Engineer: The target is a bacterial DUF2283 domain-containing protein, with this sequence: MAEIRVEQQRDDVYLVRVDEGDSSTEHRVTVTDEHVTRFGAGAEAERLLEASFRFLLERESKESILGRFELPVIARYFPEYPDEIRRRLSG

The starting binder is: GKITLKEVDEILWEIAEEAKSKEEYEKYISIIKEILKEQGLSEERPYARLFNEVRKYFKKKMKKLQ

Structure prediction before any mutation:
């Protein structure tokens, strides 16, 4: 099972580390206040990011996740993301 | 061995950040595409996503500089 750590670097930029024991990846993700309002269902950016990376890992390997992106990019490639992430965060 | 998605990701973003013109950007992007082709790597997912996002970023950057 992957461990996901989220650390705010500055302003809207977060470092997300995905650790699977024998390997890890790092991702720089921009999450603005607008993104949190739009996708977060009342959760803070860090919780939104953790849930988002669990969503991504269900669909692709950590090595296939982009190394740098803005949060809405997920919805560009996975159209089900807005509804799915809202559901996960509302539980 | 083969270049990794992580390495390509880092290189493409550096190209997008450092290039001062569309011509310079396209030159370096072509080089990376040739490396991927030589190694039998596809420009399909996930590489296609990466190239697309870097291109969008660069176009936005160039608009700001105009």
């Amino acid at each position: 099972m992957a461990e996901i750590r989220v650390e705010q670097q500055r302003d809207d930029v977060y470092l997300v580390r995905v650790d699977e024991g024998d390997s890890s990846t790092e991702h720089r993700v921009t999450v603005t206040d607008e993104h949190v309002t739009r996708f977060g269902a009342g959760a803070e950016a860090e919780r939104l990011l953790e849930a988002s990376f669990r969503f991504l890992l269900e669909r692709e390997s950590k090595e296939s996740i982009l190394g740098r992106f803005e949060l809405p990019v997920i919805a560009r490639y996975f159209p089900e993301y807005p509804d799915e992430i809202r559901r996960r965060l509302s539980g | 061995g083969k270049i990794t998605l992580k390495e390509v990701d880092e290189i493409l973003w550096e190209i997008a950040e450092e290039a001062k013109s569309k011509e310079e950007y396209e030159k370096y992007i072509s080089i990376i595409k040739e490396i991927l082709k030589e190694q039998g790597l596809s420009e399909e997912r996930p590489y296609a996503r990466l190239f697309n996002e870097v291109r969008k970023y660069f176009k936005k950057k160039m608009k700001k500089l105009q």

Analyst: All structures and effects on binding discussed here are computed, not measured.

Engineer: Binder Leu5, in helix 1, rests against target Ser64. What does L5Q do?

Analyst: Predicted affinity decreases, and the candidate has no reliable bound arrangement. Glutamine is more polar than leucine, so this spot may prefer a hydrophobic side chain.

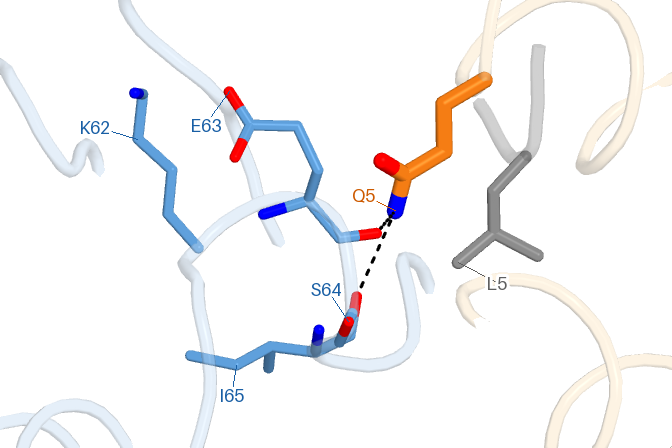
L5Q near target Lys62, Glu63, Ser64 and Ile65, with the old side chain gray, the new one orange and target residues blue. Throughout, dashed lines are the polar contacts of just the one model drawn; the description keeps to bonds found in a majority of the models.

Engineer: In helix 3, binder Glu53 forms a salt bridge with target Arg76, hydrogen-bonds to Tyr77 and lies against Val73 and Tyr77. What about E53A?

Analyst: It is predicted to be damaging, and the binder's placement becomes uncertain. The likely reason is that alanine's methyl group can supply neither the salt bridge nor the hydrogen bond.

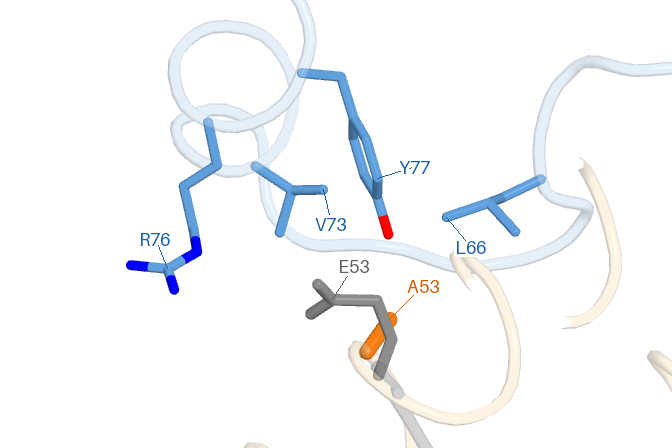
E53A with target Leu66, Val73, Arg76 and Tyr77.

Engineer: Binder Arg49, also in helix 3, pairs with target Glu60 and leans on Tyr77 and Phe78. How does R49S fare?

Analyst: It comes out behind in the prediction, with no dependable model of the complex. Serine is short and neutral, so losing the charge pair probably matters.

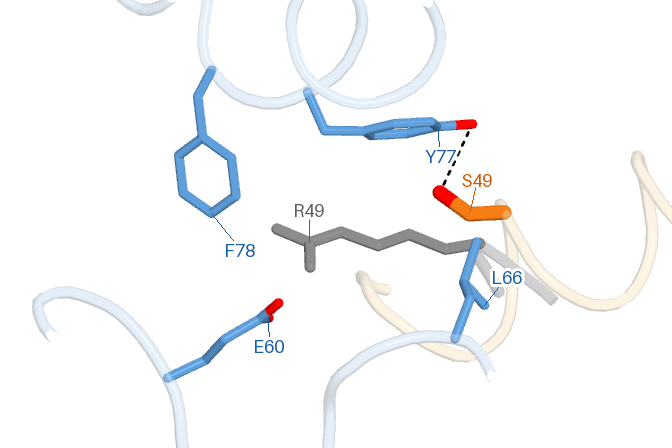
R49S with target Glu60, Leu66, Tyr77 and Phe78.

Engineer: R45E reverses a charge in binder helix 3, where Arg45 has no lasting target contact. What happens?

Analyst: It is expected to hurt. No clear binding mode emerges, and direct contacts don't explain the loss, though repulsion from nearby target Glu60 is possible.

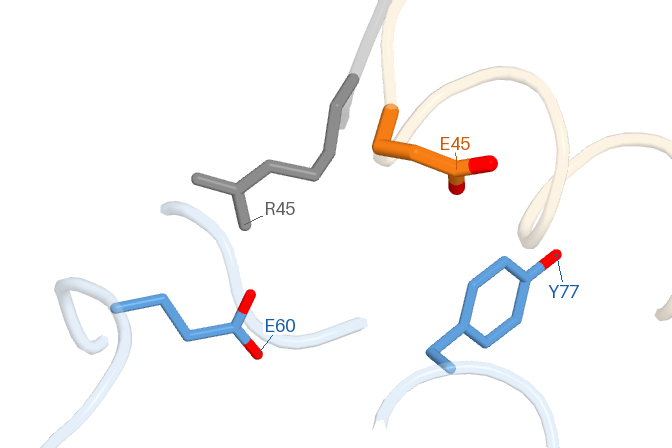
R45E with target Glu60 and Tyr77.

Engineer: R49Y puts an aromatic ring where binder Arg49 meets target Glu60, Tyr77 and Phe78. What is the result?

Analyst: Predicted affinity decreases, and the new contacts cannot be assigned. Tyrosine could in principle pack with the target's rings, but it lacks the positive charge that Glu60 seems to favor.

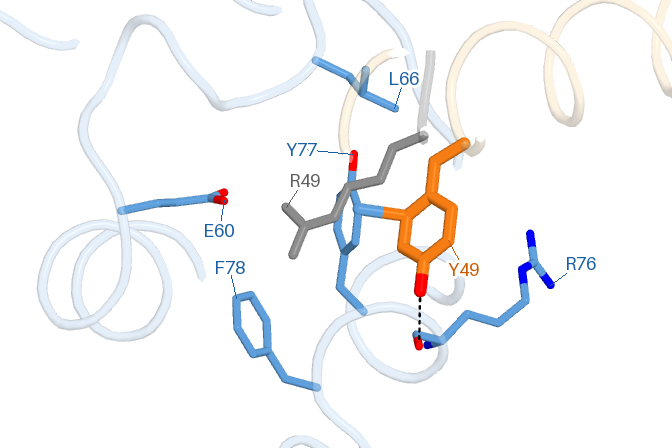
R49Y with target Glu60, Tyr77 and Phe78.

Engineer: And R49W, with a larger ring facing those same target residues?

Analyst: This candidate also comes out behind the starting design in the prediction. Its position on the target is unresolved, and bulk apparently cannot stand in for arginine's charge.

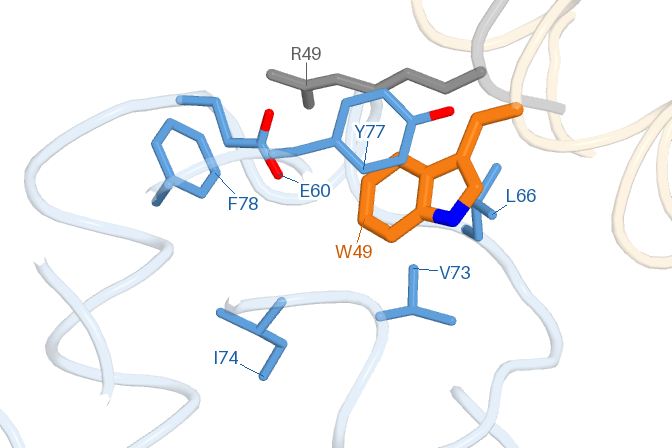
R49W with target Glu60, Val73, Tyr77 and Phe78.

Engineer: One candidate combines L5A, R45E, L50V and E53K. Binder Leu5 touches target Ser64, Arg45 has no regular partner, Leu50 in helix 3 meets target Leu66, and Glu53 engages target Val73, Arg76 and Tyr77. How does it do?

Analyst: The set is predicted to be damaging, so the starting design stays. The bound geometry is uncertain. Smaller hydrophobic side chains and reversed charges could both contribute, but their effects can't be separated.

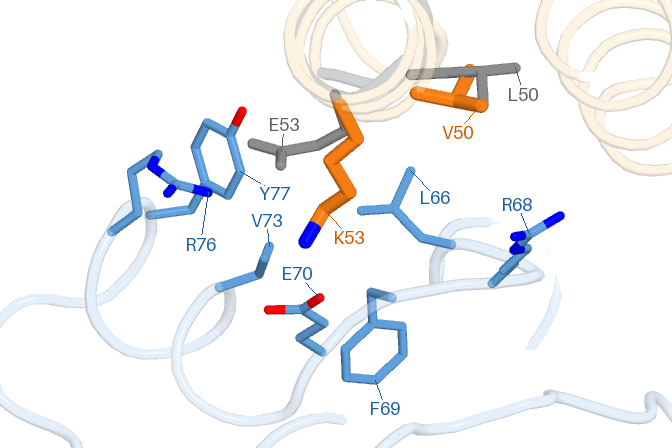
E53K and L50V, laid onto the earlier design's pose, with target Leu66, Val73, Arg76 and Tyr77.

Engineer: Binder Glu17, in helix 1, forms a salt bridge with target Arg68. What does E17D do?

Analyst: Predicted affinity increases, making this the best design so far. Asp17 keeps the bridge, while packing is lost between binder Asp9 and target Gly67, and between binder Arg49 and target Phe78. The shorter acid may give up less freedom on pairing, though the contacts alone don't explain the gain.

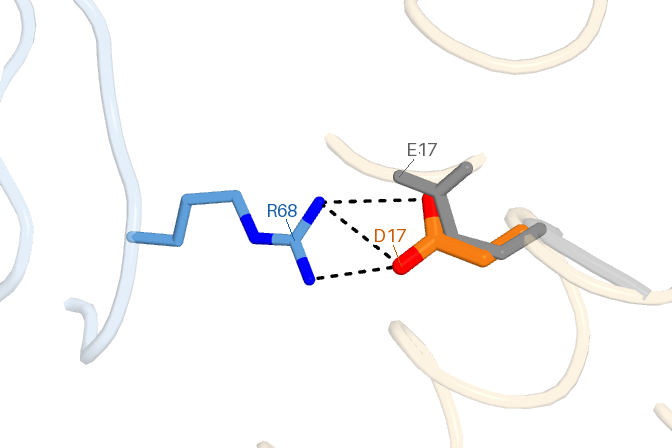
E17D with target Arg68.

Engineer: D17S replaces that partner of target Arg68 with a small hydroxyl side chain. What follows?

Analyst: It is expected to hurt badly, and no convincing complex is modelled. Both acids bridge to Arg68 and serine cannot, which suggests the negative charge matters. Asp17 stays.

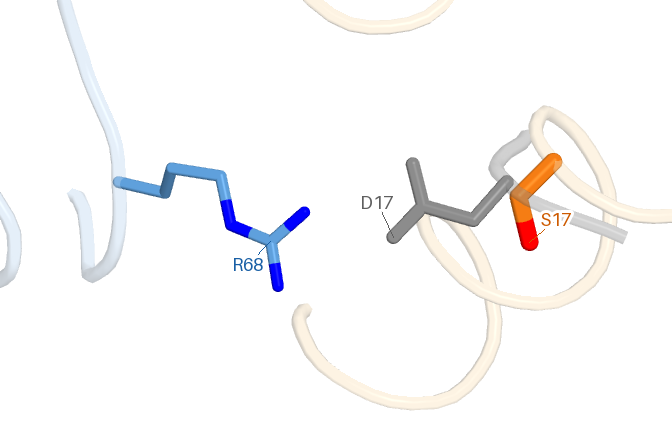
D17S with target Arg68.

Engineer: Binder Leu50 sits against target Leu66. What about L50M?

Analyst: It is predicted to be tolerated, with about the same result, so Leu50 is kept. Methionine still meets Leu66, while binder Leu5 shifts from target Ser64 to Glu63. Either hydrophobic side chain seems to fill the space.

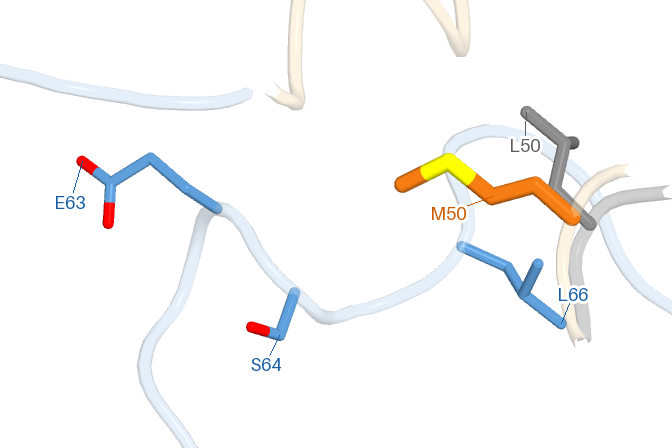
L50M with target Glu63, Ser64 and Leu66.

Engineer: Binder Asn52, in helix 3, hydrogen-bonds to target Tyr77. How does N52F fare?

Analyst: It comes out ahead in the prediction and joins Asp17 in the best design so far. Phe52 gives up the hydrogen bond and only grazes target Arg76 and Tyr77. The ring may cover a little of their surface, but such light contact is an incomplete explanation.

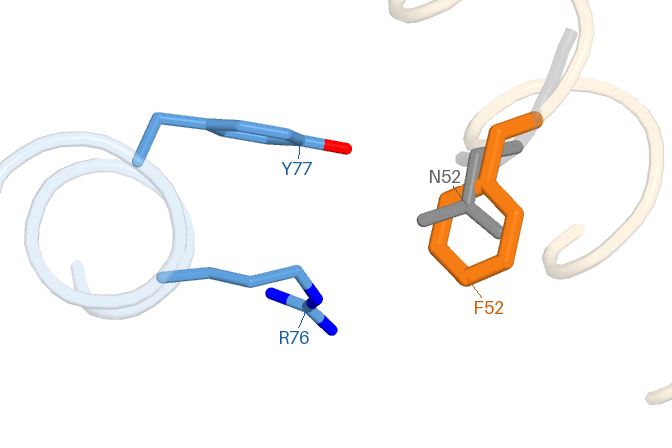
N52F with target Arg76 and Tyr77.

Engineer: Next are K6R, D9S, R49F and F52W together. In helix 1, binder Lys6 and Asp9 hydrogen-bond to the backbones of target Glu26 and Gly67, respectively. Binder Arg49 bridges to target Glu60, bonds to the Ser64 backbone and touches Leu66 and Tyr77, while binder Phe52 brushes target Arg76 and Tyr77. What happens?

Analyst: Predicted affinity decreases sharply, and none of them is kept. The binder cannot be placed reliably. Losing Arg49 is a plausible cause, given its single substitutions, but the others may contribute.

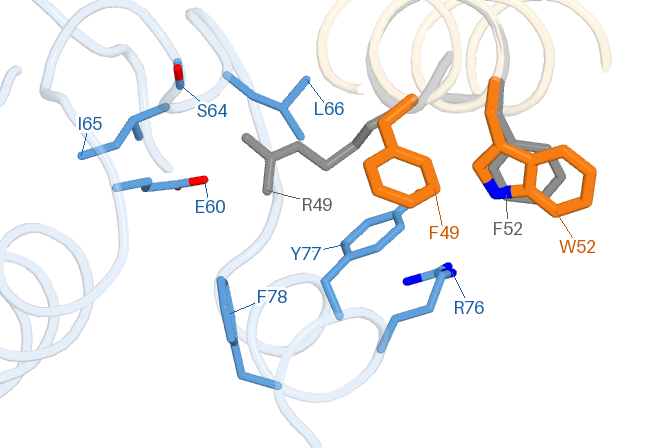
R49F and F52W, laid onto the earlier design's pose, with target Glu60, Arg76, Tyr77 and Phe78.

Engineer: Binder Lys60, in helix 3, makes only glancing contact with target Glu70. What does K60D do?

Analyst: Predicted affinity is essentially unchanged, and Lys60 stays. Aspartate finds no consistent partner, so this position is probably too peripheral for its charge to matter much.

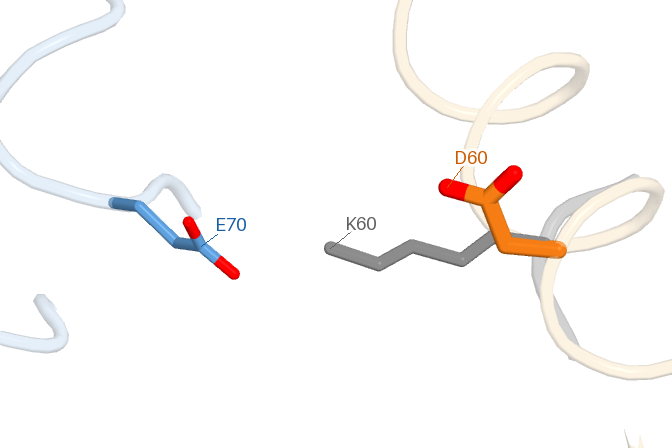
K60D with target Glu70.

Engineer: How does R49W do with Asp17 and Phe52 in place, where binder Arg49 contacts target Glu60, Ser64, Leu66 and Tyr77?

Analyst: It is predicted to be severely damaging, leaving no trustworthy bound structure. As before, an uncharged ring presumably cannot replace the salt bridge.

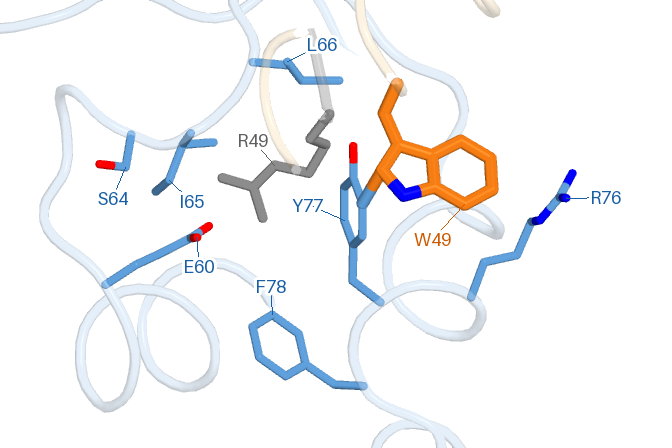
R49W with target Glu60, Ser64, Leu66 and Tyr77.

Engineer: Another candidate carries L5F, E18N, A48Q and L65A. Binder Leu5 touches target Ser64, while binder Glu18 in helix 1 and Ala48 and Leu65 in helix 3 have no persistent target contacts. What is the outcome?

Analyst: It comes out far ahead in the prediction, and all four substitutions enter the best design so far. Phe5 lies against target Ser64 and Leu66, while binder Arg49 loses its Leu66 contact. The other new residues still don't engage the target. The ring's longer hydrophobic reach is a reasonable explanation, but no candidate isolates it.

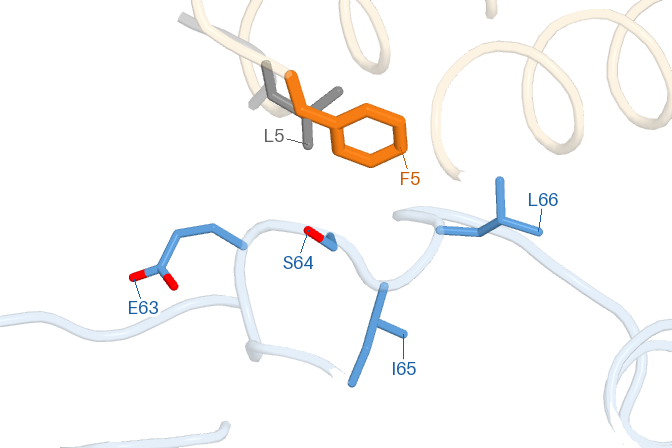
L5F with target Glu63, Ser64, Ile65 and Leu66.

Engineer: Binder Arg49 now pairs with target Glu60 and rests on Tyr77. What about R49N?

Analyst: Predicted affinity decreases greatly. Asn49 still touches Tyr77, but the salt bridge is gone, probably the central loss. Binder Phe5 and Pro46 also part from target Leu66 and Ser64, respectively. New packing of binder Lys6 on target Thr25 and a bridge from binder Lys60 to target Glu70 don't compensate.

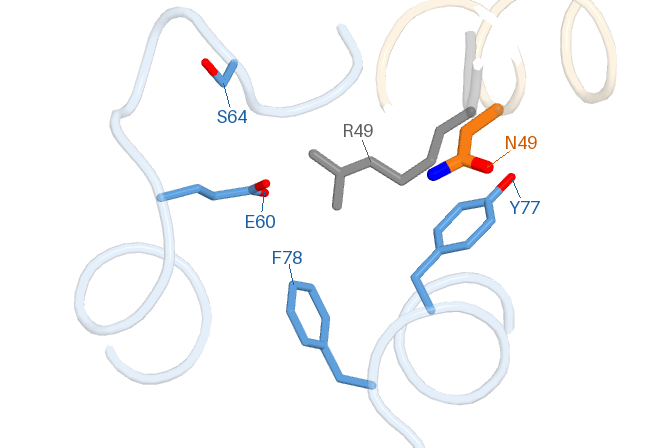
R49N with target Glu60, Ser64, Tyr77 and Phe78.

Engineer: R49A trims that same partner of target Glu60 and Tyr77 to a methyl group. How does it fare?

Analyst: It is expected to hurt, so Arg49 stays. Ala49 keeps the Tyr77 contact without the bridge, and packing is lost between binder Pro46 and target Ser64, and binder Glu53 and target Tyr77. The missing charge again fits, though it doesn't explain why asparagine fares worse.

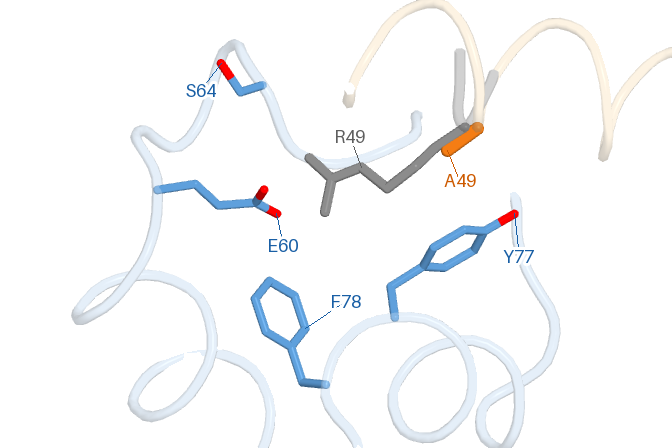
R49A with target Glu60, Ser64, Tyr77 and Phe78.

Engineer: Binder Glu53 lies against target Leu66, Val73 and Tyr77, bridges to Arg76 and hydrogen-bonds to Tyr77. What does E53K do alone?

Analyst: It falls far behind in the prediction, with no well-defined complex. Lysine likely turns attraction to Arg76 into repulsion, and, like alanine, it lacks the carboxylate that bonds to Tyr77.

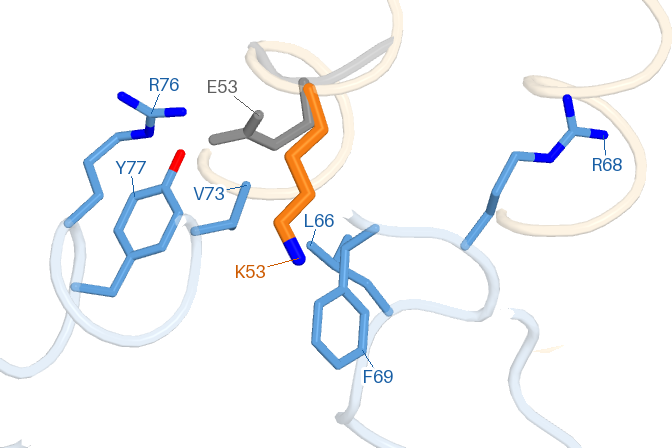
E53K, laid onto the earlier design's pose, with target Leu66, Val73, Arg76 and Tyr77.

Engineer: Which design is best overall?

Analyst: The one carrying L5F, E17D, E18N, A48Q, N52F and L65A. Its predicted affinity is far above that of the starting design, and its interface is modelled with confidence.

Its sequence is: GKITFKEVDEILWEIADNAKSKEEYEKYISIIKEILKEQGLSEERPYQRLFFEVRKYFKKKMKKAQ

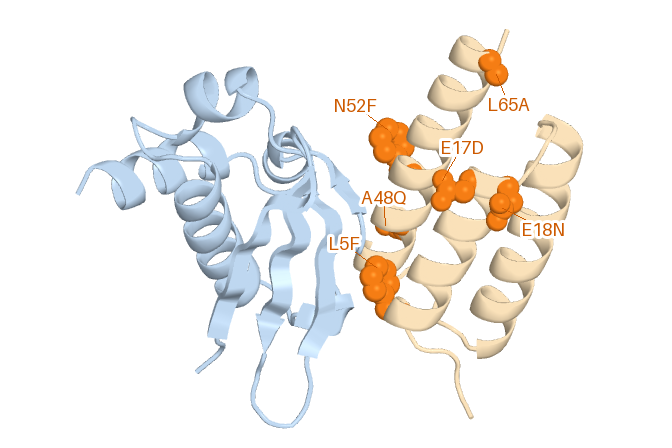
The whole final complex, with the target pale blue, the binder pale orange and side chains that differ from the start as orange spheres.

Engineer: What does this target want from a binder?

Analyst: The predictions favor complementary charges at three binder positions: an acid at 17, preferably aspartate, for target Arg68; arginine at 49 for target Glu60; and glutamate at 53 for target Arg76 and Tyr77.

Around these, they favor hydrophobic side chains: leucine or methionine at 50 against target Leu66, and phenylalanine at 52, which rests on target Arg76 in the final model. Position 5, by target Ser64 and Leu66, also seems to prefer one, although phenylalanine there is supported only as part of a group. Binder Asp9, Trp13 and Pro46 contact target Gly67, Arg68 and Ser64, respectively, but no single substitution tests them.

The predictions argue against glutamine at 5, an acid at 45, removing the negative charge at 17 or 53, and replacing Arg49 with a neutral residue, whether small, polar or aromatic.